The FKBP-type domain of the probable peptidyl-prolyl cis-trans isomerase C27F1.06c from Schizosaccharomyces pombe poses a mixed chemical problem: an aromatic pocket bordered by loops carrying charges and exposed backbone. A binder must cover nonpolar surface while compensating the polar groups it takes out of water.

Target sequence: KKRVSMRYIGRLTNGKVFDKNITGKPFTFNLGLEEVIKGWDVGIVGMQVGGERTIHIPAAMAYGSKRLPGIPANSDLVFDVKLLAVN

Starting nanobody sequence: EVQLLESGGGEVQPGGSLRLSCAASGFTLSDHYVSWYRQAPGKQREWVSEIDQDGDTEYAESVKGRFTISRDNAKNTLYLQMSSLRAEDTAVYYCAKASGFALVTPEIHWGQGTLVTVKP

Folding the sequences together gives this model.
Amino acid sequence: KKRVSMRYIGRLTNGKVFDKNITGKPFTFNLGLEEVIKGWDVGIVGMQVGGERTIHIPAAMAYGSKRLPGIPANSDLVFDVKLLAVN
Amino acid sequence: EVQLLESGGGEVQPGGSLRLSCAASGFTLSDHYVSWYRQAPGKQREWVSEIDQDGDTEYAESVKGRFTISRDNAKNTLYLQMSSLRAEDTAVYYCAKASGFALVTPEIHWGQGTLVTVKP
Repeated sequence: KKRVSMRYIGRLTNGKVFDKNITGKPFTFNLGLEEVIKGWDVGIVGMQVGGERTIHIPAAMAYGSKRLPGIPANSDLVFDVKLLAVN
Repeated sequence: EVQLLESGGGEVQPGGSLRLSCAASGFTLSDHYVSWYRQAPGKQREWVSEIDQDGDTEYAESVKGRFTISRDNAKNTLYLQMSSLRAEDTAVYYCAKASGFALVTPEIHWGQGTLVTVKP
């Protein structure tokens, strides 16, 4: 169990950005405790502080059939992520 | 604190026009995907339109060609220009912002809503 702080840009597969955290308060959560979508808990394992990764998350590991503002139902998601800190 | 304040609703005849405003505070509107939703009495809240960080817009099929979403970044205000209004457009209109899309349950911030009534 590790508490991590991240930056991210989230995109649909057509390239449209649905959310980002690139300034202000970093996104902080406890890795591996299902606080984030499964694609994040799986996809950021093994990152080093200062490291960047692009993770491709099928809808089943994201929001599945739910429609959210900016995310159609059954959307695969692409995140560019940067690990800022492990505490 | 994130706040969204809608205004501009009212009564209008069929075929008429209204412009709704959504004043945002606590965040920079152009950094987020921001949307209009509406809820008619007895019905589920439905998506109407949204604008992304690049200014690209999308619309529900039922409003295409009649509604235009826009924003004024200097005023941190979202707009919905409605024209050719029909009785079926009668609803409370909400602006919405979502964030934390890594979270299992993203945060969705709603305004209080503004009522649009299109008289029969």

All structures and outcomes here are computed rather than measured, so every effect on binding is a prediction. Numbering is sequential along each chain, not an antibody scheme.

Initially, binder CDR3 residues 100 to 106 lie across the pocket, while binder Asp52 and Asp56 in CDR2 form salt bridges with target Lys16.

## Step 1: position 100

The replacement p.Gly100Leu ranks about level with the starting design and is not kept. Leucine preserves the backbone hydrogen bond to target Asp19 and adds contact with target Phe27, suggesting room for a side chain but no clear benefit from this one.

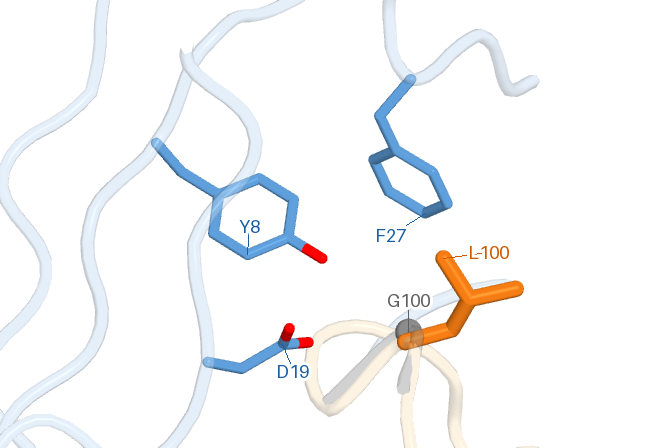
Binder p.Gly100Leu, with the old residue gray and the new orange, beside target Tyr8, Asp19 and Phe27 in blue. Dashes in these pictures mark polar contacts in a single prediction; the text follows the consensus of the predictions, so the two can differ.

## Step 2: position 106

With p.Pro106Glu, the design ranks lower and is dropped. Proline rests against target Tyr63 and Leu68, whereas the variant cannot be placed reliably. A flexible, charged side chain probably suits this nonpolar patch less well than a rigid ring.

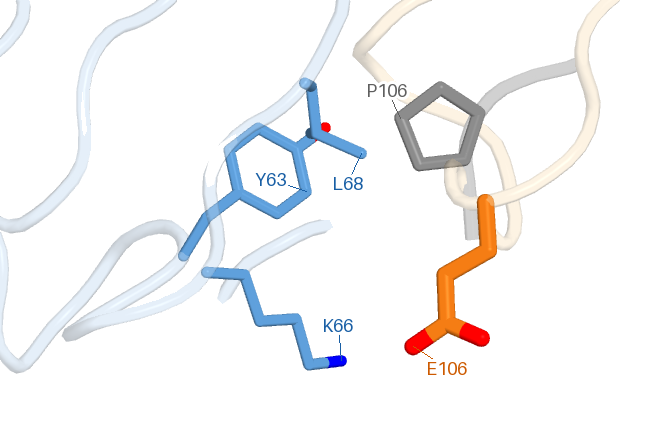
Binder p.Pro106Glu, overlaid on the earlier pose, with target Tyr63, Lys66 and Leu68.

## Step 3: positions 56 and 101

Combining p.Asp56Gln + p.Phe101Lys leaves the ranking essentially unchanged, and neither is retained. Binder Gln56 gives up the salt bridge to target Lys16. Binder Lys101 loses phenylalanine's contacts with target Tyr63 and Leu68 but hydrogen-bonds to the backbone of target Phe18 and Pro69. Gains and losses may cancel.

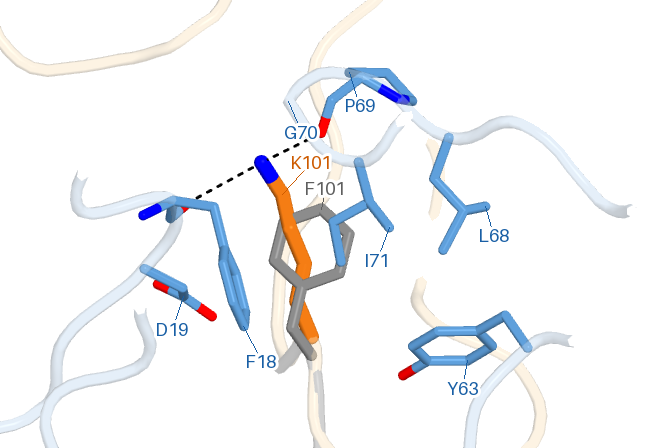
Binder p.Phe101Lys among target Phe18, Asp19, Tyr63, Pro69 and Ile71.

## Step 4: positions 33 and 50

The pair p.Tyr33Asn + p.Glu50Arg ranks higher and becomes the running best. Binder Asn33 only grazes target Phe18 and Gly70, where tyrosine sat closely. Binder Arg50 lies against target Pro69 and Gly70, without glutamate's hydrogen bond to the latter's backbone. These contacts do not readily explain the gain.

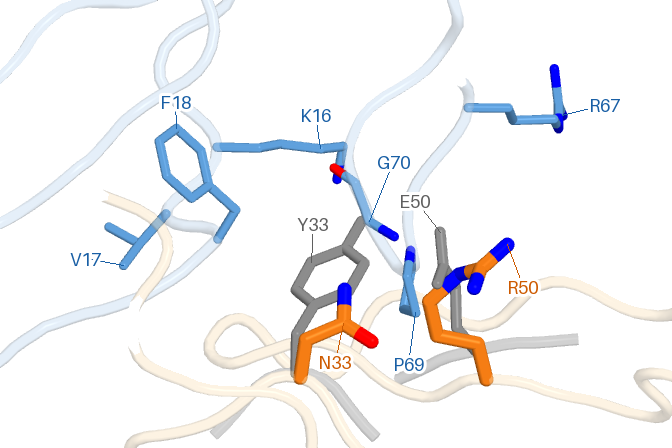
Binder p.Tyr33Asn + p.Glu50Arg near target Phe18, Arg67, Pro69 and Gly70.

## Step 5: positions 31 and 104

Adding p.Asp31Trp + p.Val104Ser lowers the rank, so both are discarded. No dependable pose emerges. Binder Asp31 had a salt bridge to target Lys20, and binder Val104 had nonpolar contact with target Val36; losing either could matter.

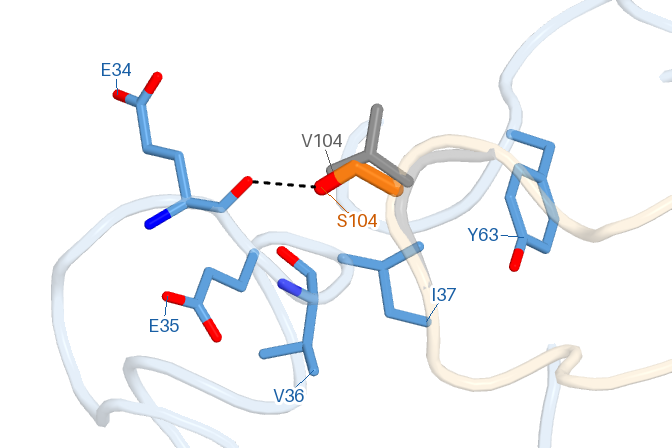
Binder p.Val104Ser beside target Glu35, Val36 and Ile37.

## Step 6: CDR2 and CDR3

The set p.Gln53Leu + p.Ser99His + p.Gly100Lys + p.Val104Tyr ranks far lower and is rejected. Its placement is uncertain. Leucine cannot reproduce glutamine's side-chain hydrogen bond to the backbone of target Phe18, and the larger CDR3 residues may crowd the pocket, but no single cause is isolated.

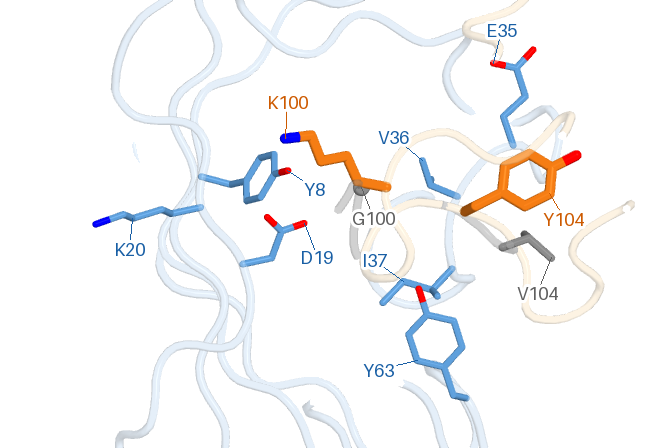
Binder p.Gly100Lys + p.Val104Tyr with target Asp19, Lys20, Glu35 and Val36.

## Step 7: all three CDRs

A much lower rank follows p.Asn33Glu + p.Asp56Trp + p.Phe101Leu + p.Pro106Tyr, and the running best stands. The variant has no trustworthy pose. It removes an acidic partner of target Lys16 and the proline whose replacement was unfavorable in step 2, either of which may contribute.

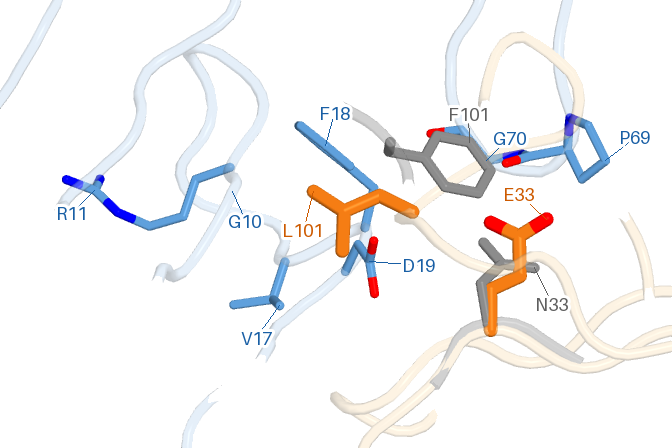
Binder p.Asn33Glu + p.Phe101Leu, overlaid on the earlier pose, with target Val17, Phe18, Asp19 and Gly70.

## Step 8: positions 50 and 99 to 101

With p.Arg50Glu + p.Ser99Lys + p.Gly100Val + p.Phe101Leu, the design ranks far higher, and all four carry forward. Restored binder Glu50 forms a salt bridge with target Arg67 and regains its hydrogen bond to the backbone of target Gly70. An acid plausibly suits this basic loop better than arginine does.

In the binder's CDR3, Val100 trades a backbone hydrogen bond to target Asp19 for contact with target Phe27, while Lys99 stays peripheral. Binder Leu101 still meets target Phe18, Asp19 and Ile71. Binder Asn33 and Tyr37 also gain hydrogen bonds to the target backbone. The credit belongs to the combination.

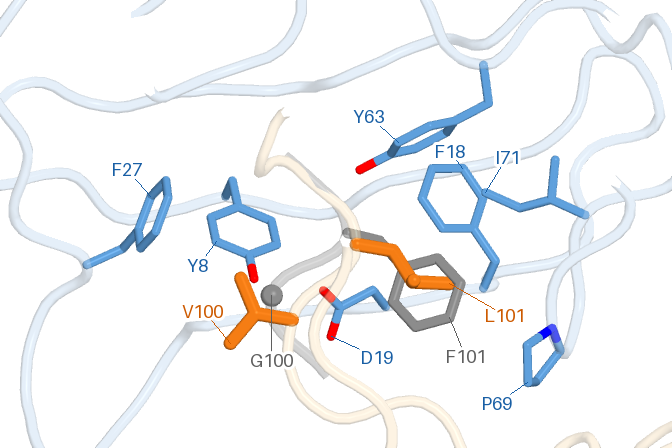
Binder p.Gly100Val + p.Phe101Leu among target Phe18, Asp19, Phe27 and Ile71.

## Step 9: position 108

On its own, p.Ile108Asn ranks far lower and is not adopted. Isoleucine leans on target Pro69, and the asparagine variant lacks a reliable pose. This small hydrophobic contact may help seat CDR3.

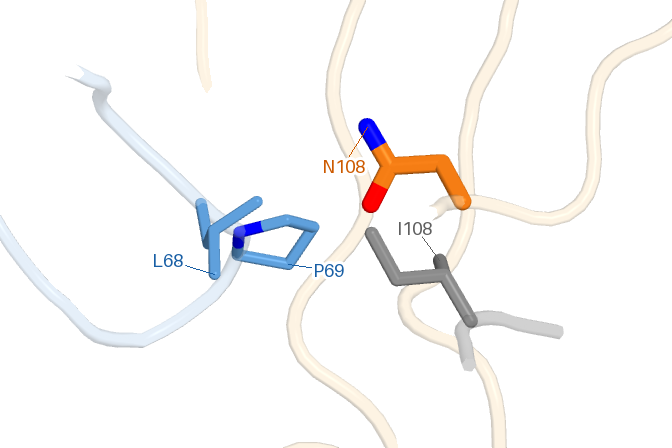
Binder p.Ile108Asn beside target Leu68 and Pro69.

## Step 10: CDR1 and CDR3

The combination p.His32Tyr + p.Asn33Phe + p.Leu103Glu + p.Thr105Asn ranks lower and is set aside. Binder Phe33 spreads over target Lys16, Val17, Phe18 and Gly70, while binder Tyr32 and Asn105 scarcely reach the target. Binder Glu103 puts a charge against target Phe27, a possible penalty, and binder Glu50 loses its salt bridge to target Arg67.

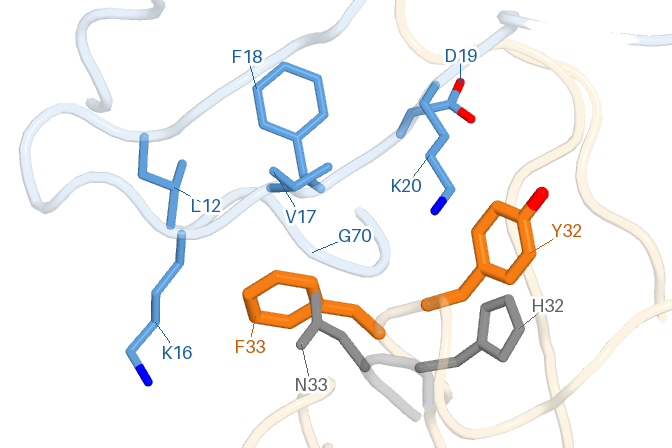
Binder p.His32Tyr + p.Asn33Phe near target Lys16, Val17, Phe18 and Asp19.

## Step 11: position 33

Taken alone, p.Asn33Phe ranks higher and joins the running best. The ring gives up asparagine's hydrogen bond to the backbone of target Val17 but covers target Lys16, Val17, Phe18 and Gly70. Broader nonpolar burial apparently outweighs that bond. The decline in step 10 therefore points to one or more of the accompanying replacements.

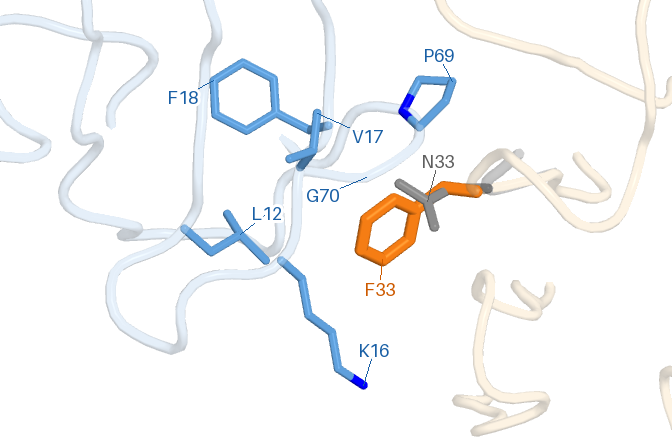
Binder p.Asn33Phe with target Lys16, Val17, Phe18 and Gly70.

## Step 12: positions 52 and 101

The design carrying p.Asp52Trp + p.Leu101Arg ranks far lower and is dropped. Binder Trp52 adds contact with target Leu12 and Gly70 but forfeits a salt bridge to target Lys16. Binder Arg101 leaves target Phe18 and Ile71 for target Tyr8 and Phe27. Since lysine was tolerated here in step 3, positive charge alone seems an insufficient explanation.

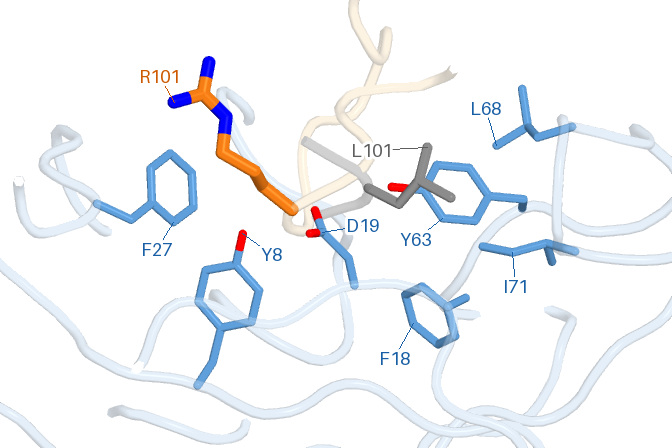
Binder p.Leu101Arg among target Tyr8, Phe18, Phe27 and Ile71.

## Step 13: positions 33, 34, 102 and 103

Together, p.Phe33Trp + p.Val34Ile + p.Ala102Ser + p.Leu103Ser rank much lower, and none is kept. The complex cannot be modelled with confidence. Binder Ala102 had touched target Phe27 and Trp40, with binder Leu103 also against that phenylalanine. Serines may be too polar there, although the bulkier CDR1 residues could also contribute.

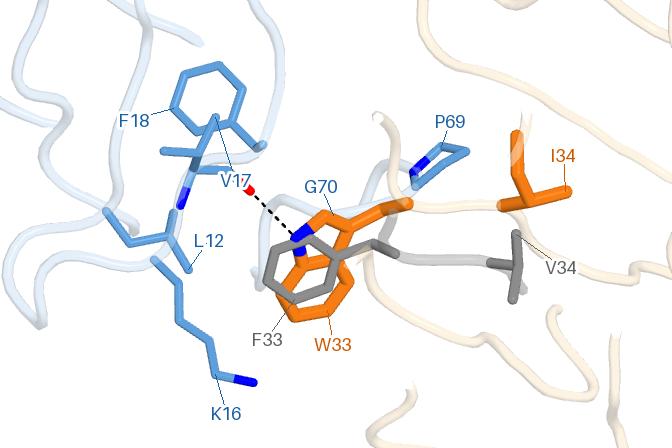
Binder p.Phe33Trp + p.Val34Ile with target Lys16, Val17, Phe18 and Gly70.

## Step 14: positions 33 and 103

After p.Phe33Leu + p.Leu103Tyr, the rank is far lower, leaving the running best unchanged. Binder Leu33 meets target Pro69 and Gly70 but no longer covers target Lys16 through Phe18. Binder Tyr103 keeps leucine's contacts. The lost coverage is a plausible cause, though a cost from tyrosine's bulk cannot be excluded.

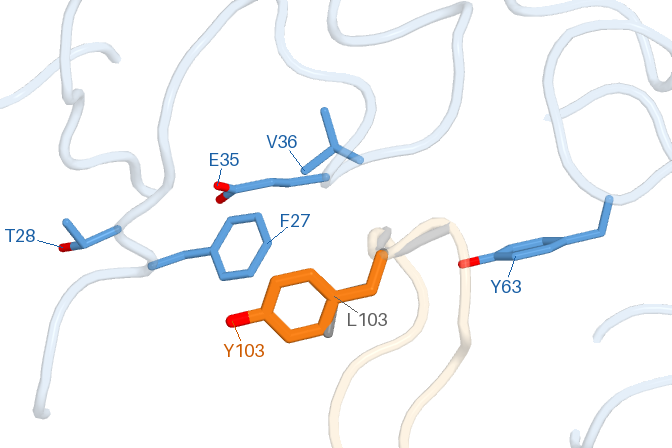
Binder p.Leu103Tyr near target Phe27, Val36 and Tyr63.

## Step 15: position 58

Shortening an acid through p.Glu58Asp makes no appreciable difference to the ranking, and glutamate stays. Both residues form a salt bridge with target Arg67, so either length appears acceptable.

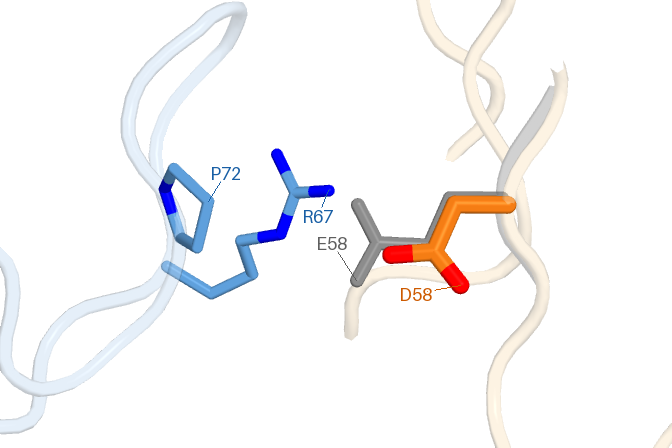
Binder p.Glu58Asp beside target Arg67 and Pro72.

## Step 16: positions 99 and 102

The pair p.Lys99His + p.Ala102Tyr ranks far lower and is discarded. Its pose is unresolved. Binder Lys99 had only brushed target Asp19, whereas binder Ala102 sat against target Phe27 and Trp40, its backbone hydrogen-bonded to target Ile37 and Tyr63. Tyrosine probably overfills that space, although it is not tested alone.

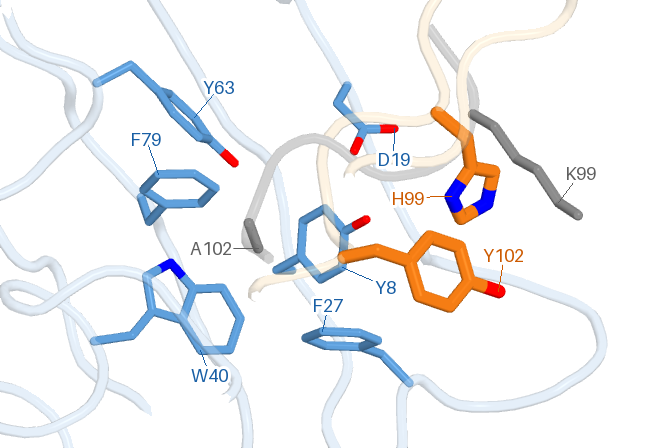
Binder p.Lys99His + p.Ala102Tyr, overlaid on the earlier pose, with target Asp19, Phe27, Trp40 and Tyr63.

The overall best design is the one from step 11: EVQLLESGGGEVQPGGSLRLSCAASGFTLSDHFVSWYRQAPGKQREWVSEIDQDGDTEYAESVKGRFTISRDNAKNTLYLQMSSLRAEDTAVYYCAKAKVLALVTPEIHWGQGTLVTVKP

It differs from the start by p.Tyr33Phe + p.Ser99Lys + p.Gly100Val + p.Phe101Leu, ranks far higher, and has a confidently predicted interface.

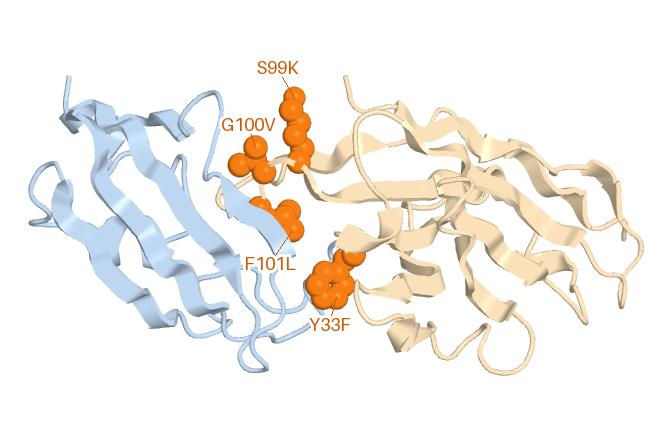
The final complex, with the target pale blue, the binder pale orange and side chains that differ from the start as orange spheres.

The predictions favor a binder with aliphatic side chains from Val100 through Val104, including a small Ala102, and backbone hydrogen bonds to target Asp19, Glu35, Ile37 and Tyr63. Around this core, they favor binder Phe33 over target Phe18, and nonpolar binder Pro106 and Ile108 against target Leu68 and Pro69, respectively. Acids suit the rim: binder Asp52, Asp54 and Asp56 pair with target Lys16, and binder Glu50 and Glu58 with target Arg67.

The clearest things to avoid in the binder are glutamate at 106 and asparagine at 108. Less certainly, because the evidence comes from combined replacements, the predictions disfavor bulk at 102, serine or glutamate in place of Leu103, and giving up Phe33, Asp52 or Val104.